Student: A glutamine on a loop of this target meets both chains of the starting antibody Fv. The target is the PRC barrel domain of ribosome maturation factor RimM from Bacillus cytotoxicus.

Target: EGEYYYHEVIGCKVVTENGEELGTITEILSPGANDVWVIKRPKGQDLLIPYIDDIVLQVNVEQKQVTIHVMEGL

Starting antibody: VH: QVQLVQSGAEVKKPGASVKVSCKAFGYTFTNYVMHWVRQAPGQGLEWVGWIVPVVGVTRYAQKFQGRVTMTRDTSISTAYMELSRLRSDDTAVYYCARSSLYNAHDLDSWGQGTMVTVSS VL: DIQMTQSPSSVSASVGDRVTIACQASQYIDDDLNWYQQRPGKAPQLLIYKADSLQSGVPSRFSGSGSGTDFTLTINSLQPEDFATYYCQQYKVYPTTFGGGTKLEIK

Modelled complex:
């Protein structure tokens, strides 16, 4: 299933489909059915990632890596 | 071109609630973040919070936690802010403002503002 | 919360002047700072992001500098449309906070 414990996701590196590293997940905002994952970047602002299939493409807890689709408007 | 159009001015009594709307034009509403920022007459800017419309997740400044509710209707590209238990020091112009998910604090487009006056 | 202190609170200047506006953060914020311009009766507009990067469409007479706790907005060769109030914004720590503003008035 696509569910993960918070400790498995916090600390994961976030990359784009093209392999560009964006940052590290530091916080999960989870008021209900859907999450927003907060990514701290070495440079730049926090990145807000809605945890939905259109955006979060792969979660690899063993490699501590999450792959996302970059939406238009960035 | 990006445009944010807000609902009209409101006059309220202390203890009441107000709900301000912000309709988005010229971009994909669900790809961005919507913020609310207020400005008391003759004063500076104060961030109230944001909503991520695609999922409806919110974050509020602690000062407003428990009194503010931000919602949206993605079918009409509209965000809402409701503030309850109004006090006279809530009198302000309330702005909606947009940011991207990737630059979540760059408020790159603003609505025209909605004046909310709270008086006896 | 991080407090943002702007100085001066107001300044009178003439068209063609160079004006410098300061913003100081109560703690280290790297370069996580934006500047906004608010003309009378209008909503704010993003002017500078990341301390020193000009937003699209902003004239090159505007420039930003600084990092850490001390930041500066400079306007070279002031134009009539530049008479407005300017706000800094930090976004290193939630909640994002704004300075108290600097009102730039025509002399």
């Amino acid at each position: 299933e696509g569910e993960y414990y918070y400790h498995e996701v916090i600390g994961c590196k976030v990359v784009t489909e093209n392999g560009e590293e964006l940052g590290t997940i530091t916080e999960i905002l989870s008021p209900g059915a859907n999450d927003v994952w907060v990514i701290k970047r070495p440079k730049g602002q926090d990145l807000l990632i809605p945890y939905i299939d259109d955006i979060v493409l792969q979660v690899n807890v063993e490699q501590k890596q999450v792959t996302i689709h970059v939406m238009e408007g960035l | 071109q990006v445009q944010l159009v807000q609902s009209g001015a409101e006059v309220k009594k202390p203890g009441a609630s107000v709900k301000v709307s912000c309709k988005a034009f010229g971009y994909t509403f669900t790809n961005y973040v919507m913020h609310w920022v207020r400005q008391a007459p003759g004063q500076g800017l104060e961030w109230v919070g944001w909503i991520v419309p695609v999922v409806g997740v919110t974050r509020y400044a602690q000062k407003f936690q428990g009194r503010v509710t931000m919602t949206r209707d993605t079918s009409i590209s509209t965000a809402y802010m409701e503030l309850s238990r109004l006090r006279s020091d809530d009198t302000a112009v309330y702005y909606c403002a947009r940011s991207s998910l990737y630059n979540a604090h760059d408020l790159d487009s603003w609505g025209q503002g909605t004046m909310v006056t709270v008086s006896s | 919360d991080i407090q943002m202190t702007q100085s001066p609170s107001s300044v009178s200047a003439s068209v063609g002047d160079r004006v410098t506006i300061a913003c100081q953060a109560s703690q280290y914020i790297d370069d996580d700072l934006n500047w906004y311009q608010q003309r009378p009766g209008k909503a704010p507009q993003l002017l500078i992001y990341k301390a020193d990067s000009l937003q699209s469409g902003v004239p090159s007479r505007f420039s930003g500098s600084g990092s850490g706790t001390d930041f500066t907005l400079t306007i070279n060769s002031l134009q009539p449309e530049d008479f407005a109030t300017y706000y800094c914004q930090q976004y290193k720590v939630y909640p994002t906070t704004f300075g108290g503003g600097t009102k730039l008035e025509i002399k």

How are mutations judged?

Tutor: Structures and outcomes alike come from computational prediction, with nothing measured in a lab. That glutamine is Q45. Target residues have no prefix, while H: and L: mark the antibody's heavy and light chains, each numbered sequentially.

Student: What is the binding consequence of H:S100T?

Tutor: Predicted binding is unaltered. This CDR-H3 serine only grazes G73, and threonine finds no lasting contact. The starting design stays.

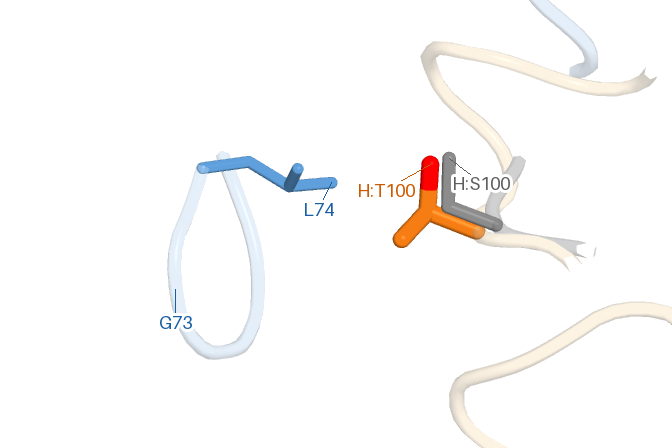
H:S100T near G73 and L74, with the old side chain gray, the new one orange and target residues blue. The close-ups each come from a single predicted structure, whose polar contacts are dashed; the discussion ignores those that don't recur across predictions.

Student: Would H:W50I bind better or worse than the start?

Tutor: About the same, by prediction. The CDR-H2 tryptophan rests against L29 and L48, whereas isoleucine hardly reaches L48. New contacts elsewhere, including H:V33 against L48, may compensate.

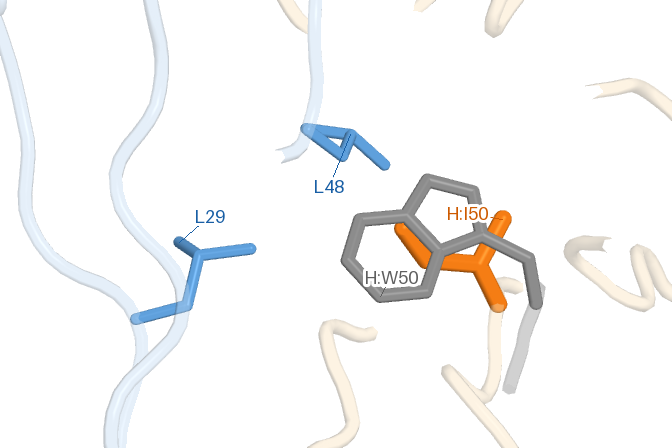
H:W50I beside L29 and L48.

Student: Is H:Y102L expected to raise or lower affinity?

Tutor: It is expected to do neither. In CDR-H3, leucine keeps tyrosine's backbone hydrogen bond to R41 and its packing with L47 and L74, and also leans on R41. The aromatic ring seems dispensable.

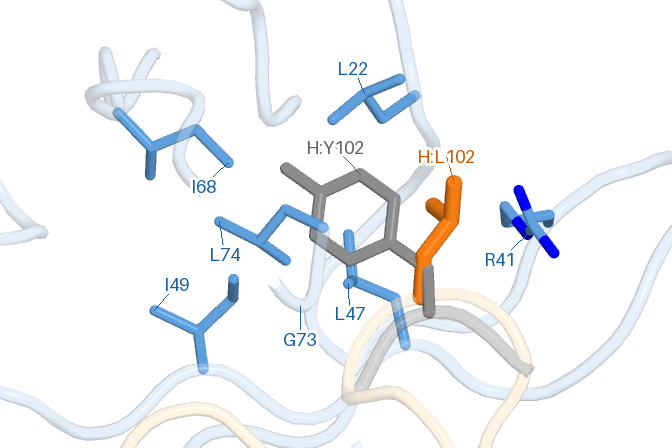
H:Y102L among R41, L47 and L74.

Student: Would H:H105A strengthen the grip?

Tutor: No, modelled binding stays roughly where it is. This CDR-H3 residue hydrogen-bonds to Q45 through its backbone, which alanine can do too.

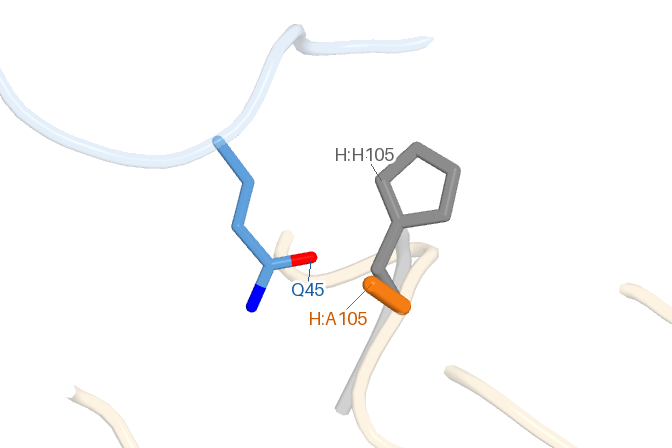
H:H105A next to Q45.

Student: What does H:A104P do to the strength of the complex?

Tutor: It strengthens it in the prediction, giving the best design so far. This CDR-H3 alanine touches L48 and makes a backbone hydrogen bond to Q45. Proline loses that bond but packs against both residues, so fuller packing may outweigh the loss.

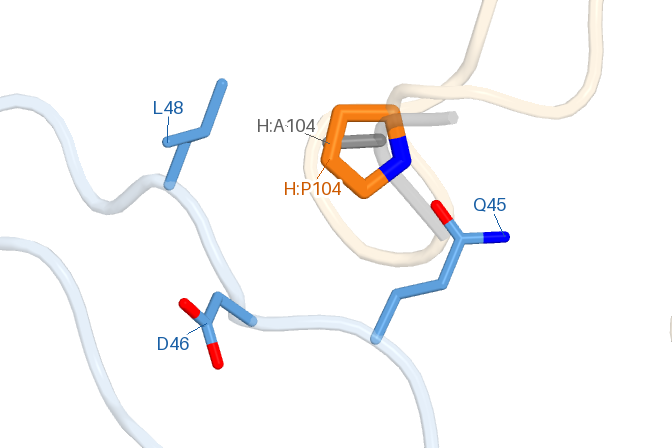
H:A104P with Q45, D46 and L48.

Student: Is H:P104H enhancing, neutral or detrimental?

Tutor: Neutral for computed affinity, so proline stays. Histidine packs against D46 and L48, restores the backbone bond to Q45 and bonds to the D46 backbone. Since it matches proline, the advantage over alanine probably lies in added contact more than rigidity.

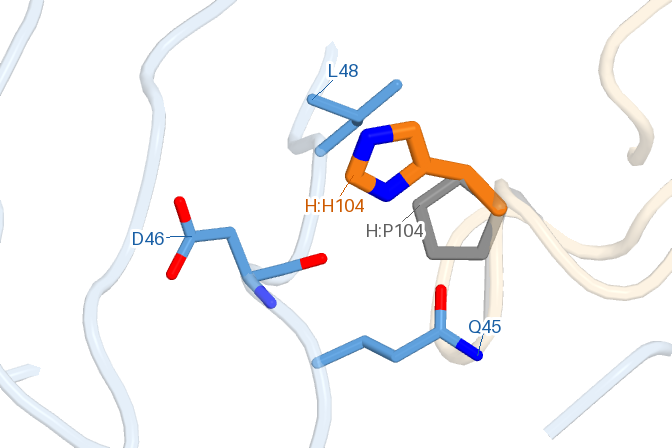
H:P104H with Q45, D46 and L48.

Student: How would you summarise the effect of H:Y32Q?

Tutor: Unaltered binding is predicted. The CDR-H1 tyrosine lies against E72, while glutamine merely brushes G73. That packing appears to be worth little.

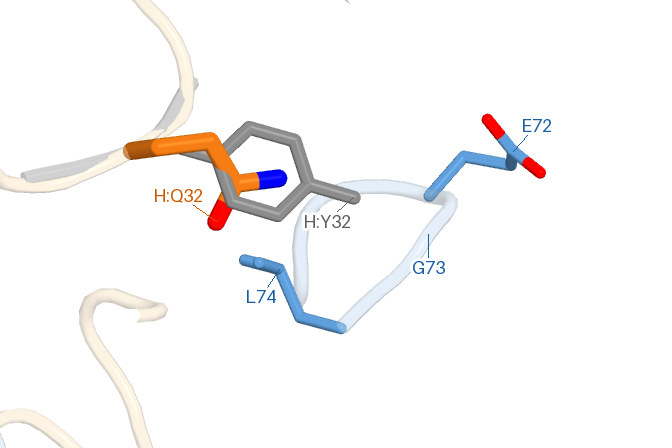
H:Y32Q near E72, G73 and L74.

Student: Would H:Y32N bind better or worse than the best design so far?

Tutor: Neither, as modelled. Asparagine gives up the E72 contact and forms no stable replacement, again suggesting a tolerant position. Tyrosine remains.

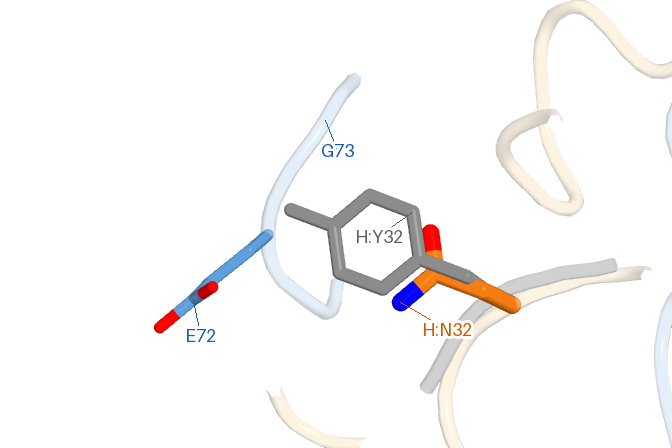
H:Y32N near E72 and G73.

Student: Should L:Y91H enhance or reduce affinity?

Tutor: Neither is expected. Tyrosine and histidine both sit against Q45 from CDR-L3, so either flat ring seems to serve.

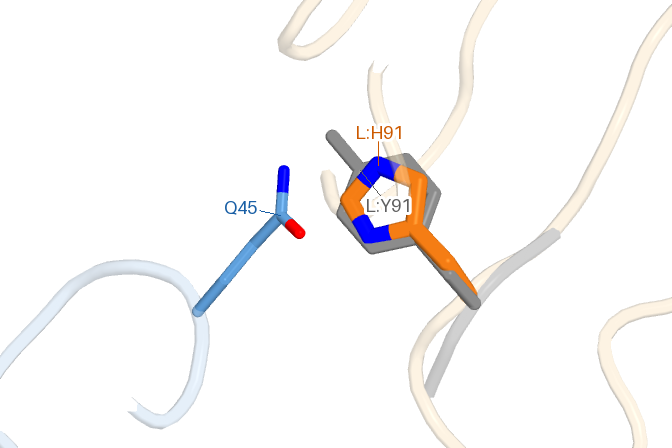
L:Y91H beside Q45.

Student: Would H:V52I tighten the hold on the target?

Tutor: No, the predicted hold is much the same. Valine in CDR-H2 touches V36, and the longer isoleucine also reaches L48. An extra hydrophobic contact does not automatically pay.

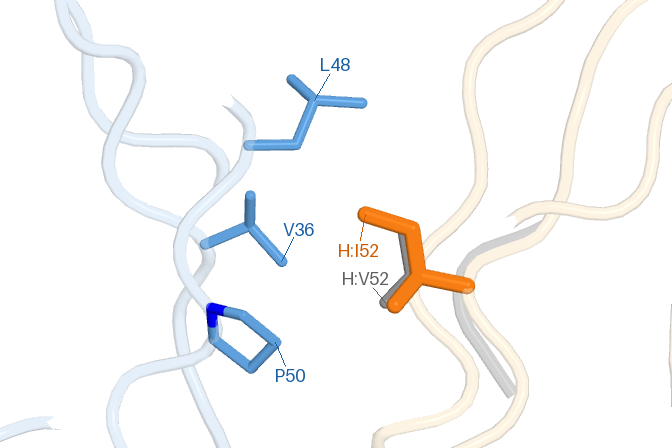
H:V52I among V36, L48 and P50.

Student: How does H:S100F affect the complex's strength?

Tutor: It is predicted to weaken it, so serine stays. In the best design so far, serine nestles against G73 and hydrogen-bonds to its backbone. Phenylalanine touches E72 and G73 but loses that bond. Given the earlier tolerance of threonine, the bulk or the missing hydroxyl may be responsible.

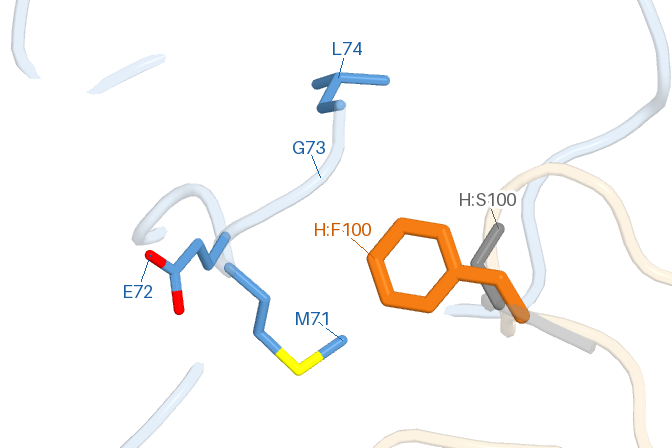
H:S100F alongside M71, E72, G73 and L74.

Student: How would you classify H:Y102R?

Tutor: Enhancing, by prediction, and it joins H:A104P in the best design so far. Tyrosine here packs with L47, V70, M71, G73 and L74 and bonds to the M71 backbone. Arginine retains only the L74 packing and the backbone bond to R41, but adds a salt bridge to E20. That pairing, which leucine cannot offer, plausibly outweighs the lost packing and the nearby positive charge of R41. A new backbone bond between H:L101 and G73 also appears, though it does so with leucine too.

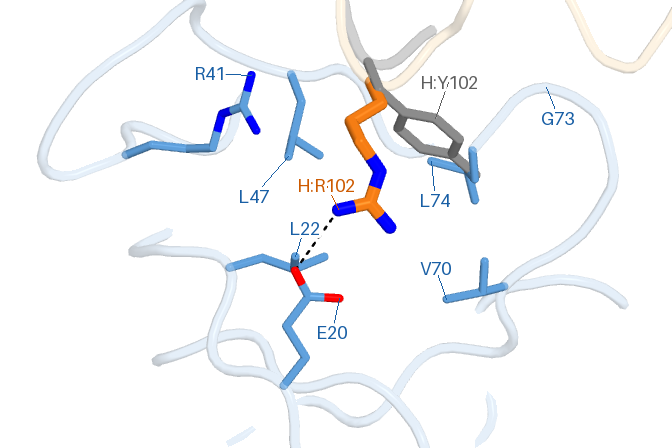
H:Y102R among E20, R41, L47 and L74.

Student: What follows for binding from L:D32A?

Tutor: No change is predicted. Neither aspartate nor alanine keeps in contact with the target from this CDR-L1 position.

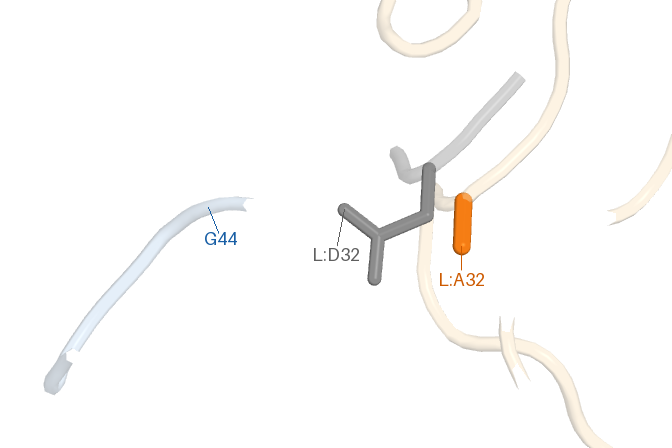
L:D32A with G44.

Student: Does L:D32H bind better or worse than the best design so far?

Tutor: About equally, in the prediction. Unlike aspartate, histidine skims G44 and Q45, and H:N103 also comes against Q45, but these touches seem too light to matter.

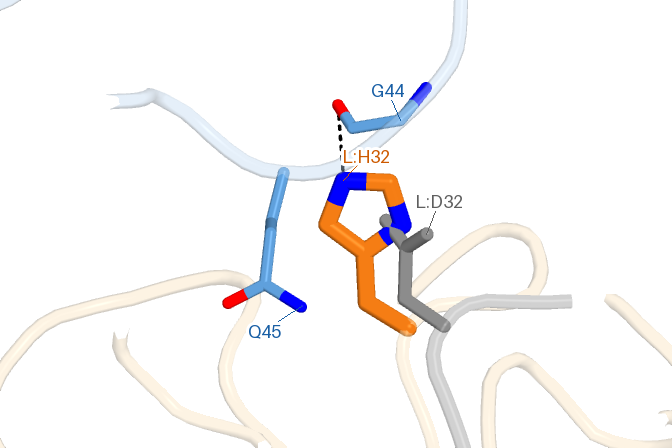
L:D32H with G44 and Q45.

Student: Is H:D106P expected to enhance or reduce affinity?

Tutor: It is expected to reduce it greatly, so aspartate stays. This CDR-H3 aspartate hydrogen-bonds to Q45, whereas proline only rests against it. Losing a polar partner for the glutamine's amide is a likely cost, and proline's constrained backbone may also distort the loop.

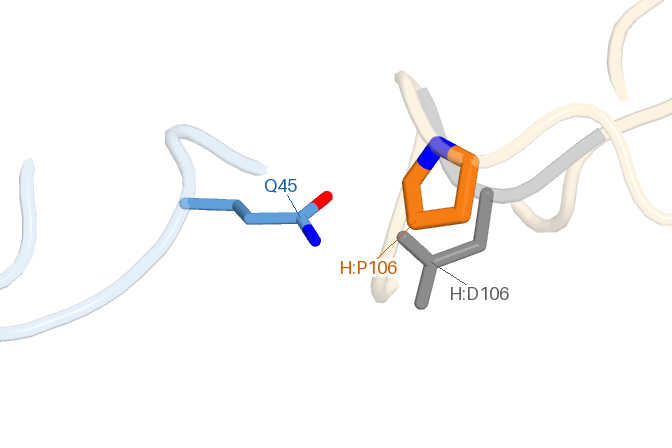
H:D106P next to Q45.

Student: Would L:D31S make the grip firmer?

Tutor: No, computed binding stays about level. This CDR-L1 position has no persistent contact as either aspartate or serine.

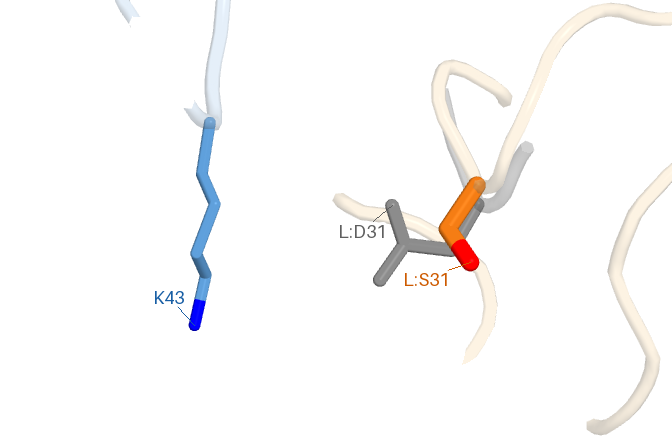
L:D31S with K43.

Student: What does H:T28N do to binding strength?

Tutor: Nothing notable is predicted. The CDR-H1 threonine hydrogen-bonds to E72, which asparagine scarcely touches, so that bond appears expendable.

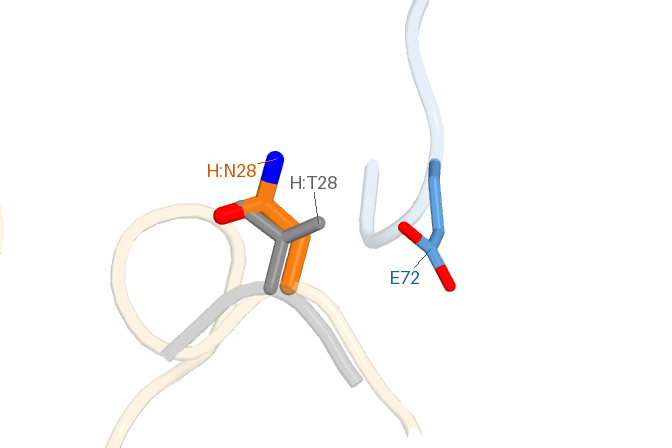
H:T28N near E72.

Student: Is H:H105L enhancing, neutral or detrimental?

Tutor: Enhancing for predicted affinity, and it is kept. Histidine and leucine make the same backbone hydrogen bond to Q45, as does the neutral alanine variant, so the contacts do not explain the gain.

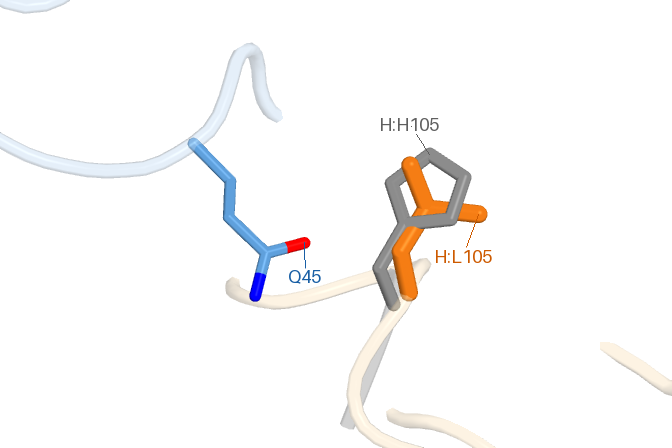
H:H105L next to Q45.

Student: Which design is best overall?

Tutor: H:A104P+H:Y102R+H:H105L. It is predicted to bind far better than the start, and its interface is modelled with confidence.

Final antibody: VH: QVQLVQSGAEVKKPGASVKVSCKAFGYTFTNYVMHWVRQAPGQGLEWVGWIVPVVGVTRYAQKFQGRVTMTRDTSISTAYMELSRLRSDDTAVYYCARSSLRNPLDLDSWGQGTMVTVSS VL: DIQMTQSPSSVSASVGDRVTIACQASQYIDDDLNWYQQRPGKAPQLLIYKADSLQSGVPSRFSGSGSGTDFTLTINSLQPEDFATYYCQQYKVYPTTFGGGTKLEIK

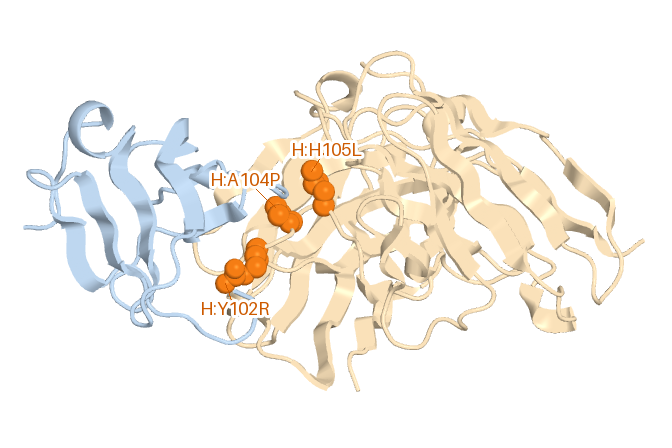
The whole final complex, with the target pale blue, the antibody pale orange and side chains that differ from the start as orange spheres.

Student: What does this target want from a binder?

Tutor: The predictions favor an interface led by CDR-H3. H:L101 pairs its backbone with L48 and G73 and packs among L48, P50 and L74, although no mutation tests it. Alongside, H:W50 and the CDR-H2 valines cover the hydrophobic patch of L29, V36, L48 and P50, with isoleucine tolerated in place of H:W50 or H:V52.

The favored side chains are a long, positive H:R102 that reaches E20, proline or histidine at H:104 against D46 and L48, and leucine at H:105, for reasons that remain unclear. Q45 takes hydrogen bonds from the H:L105 backbone and from H:D106, with a ring at L:91 beside it. The substitutions tried in CDR-H1 and the light chain make little difference.

Finally, the predictions favor a small hydroxyl side chain at H:100 and aspartate at H:106. They argue against bulky phenylalanine at H:100 and, above all, proline at H:106.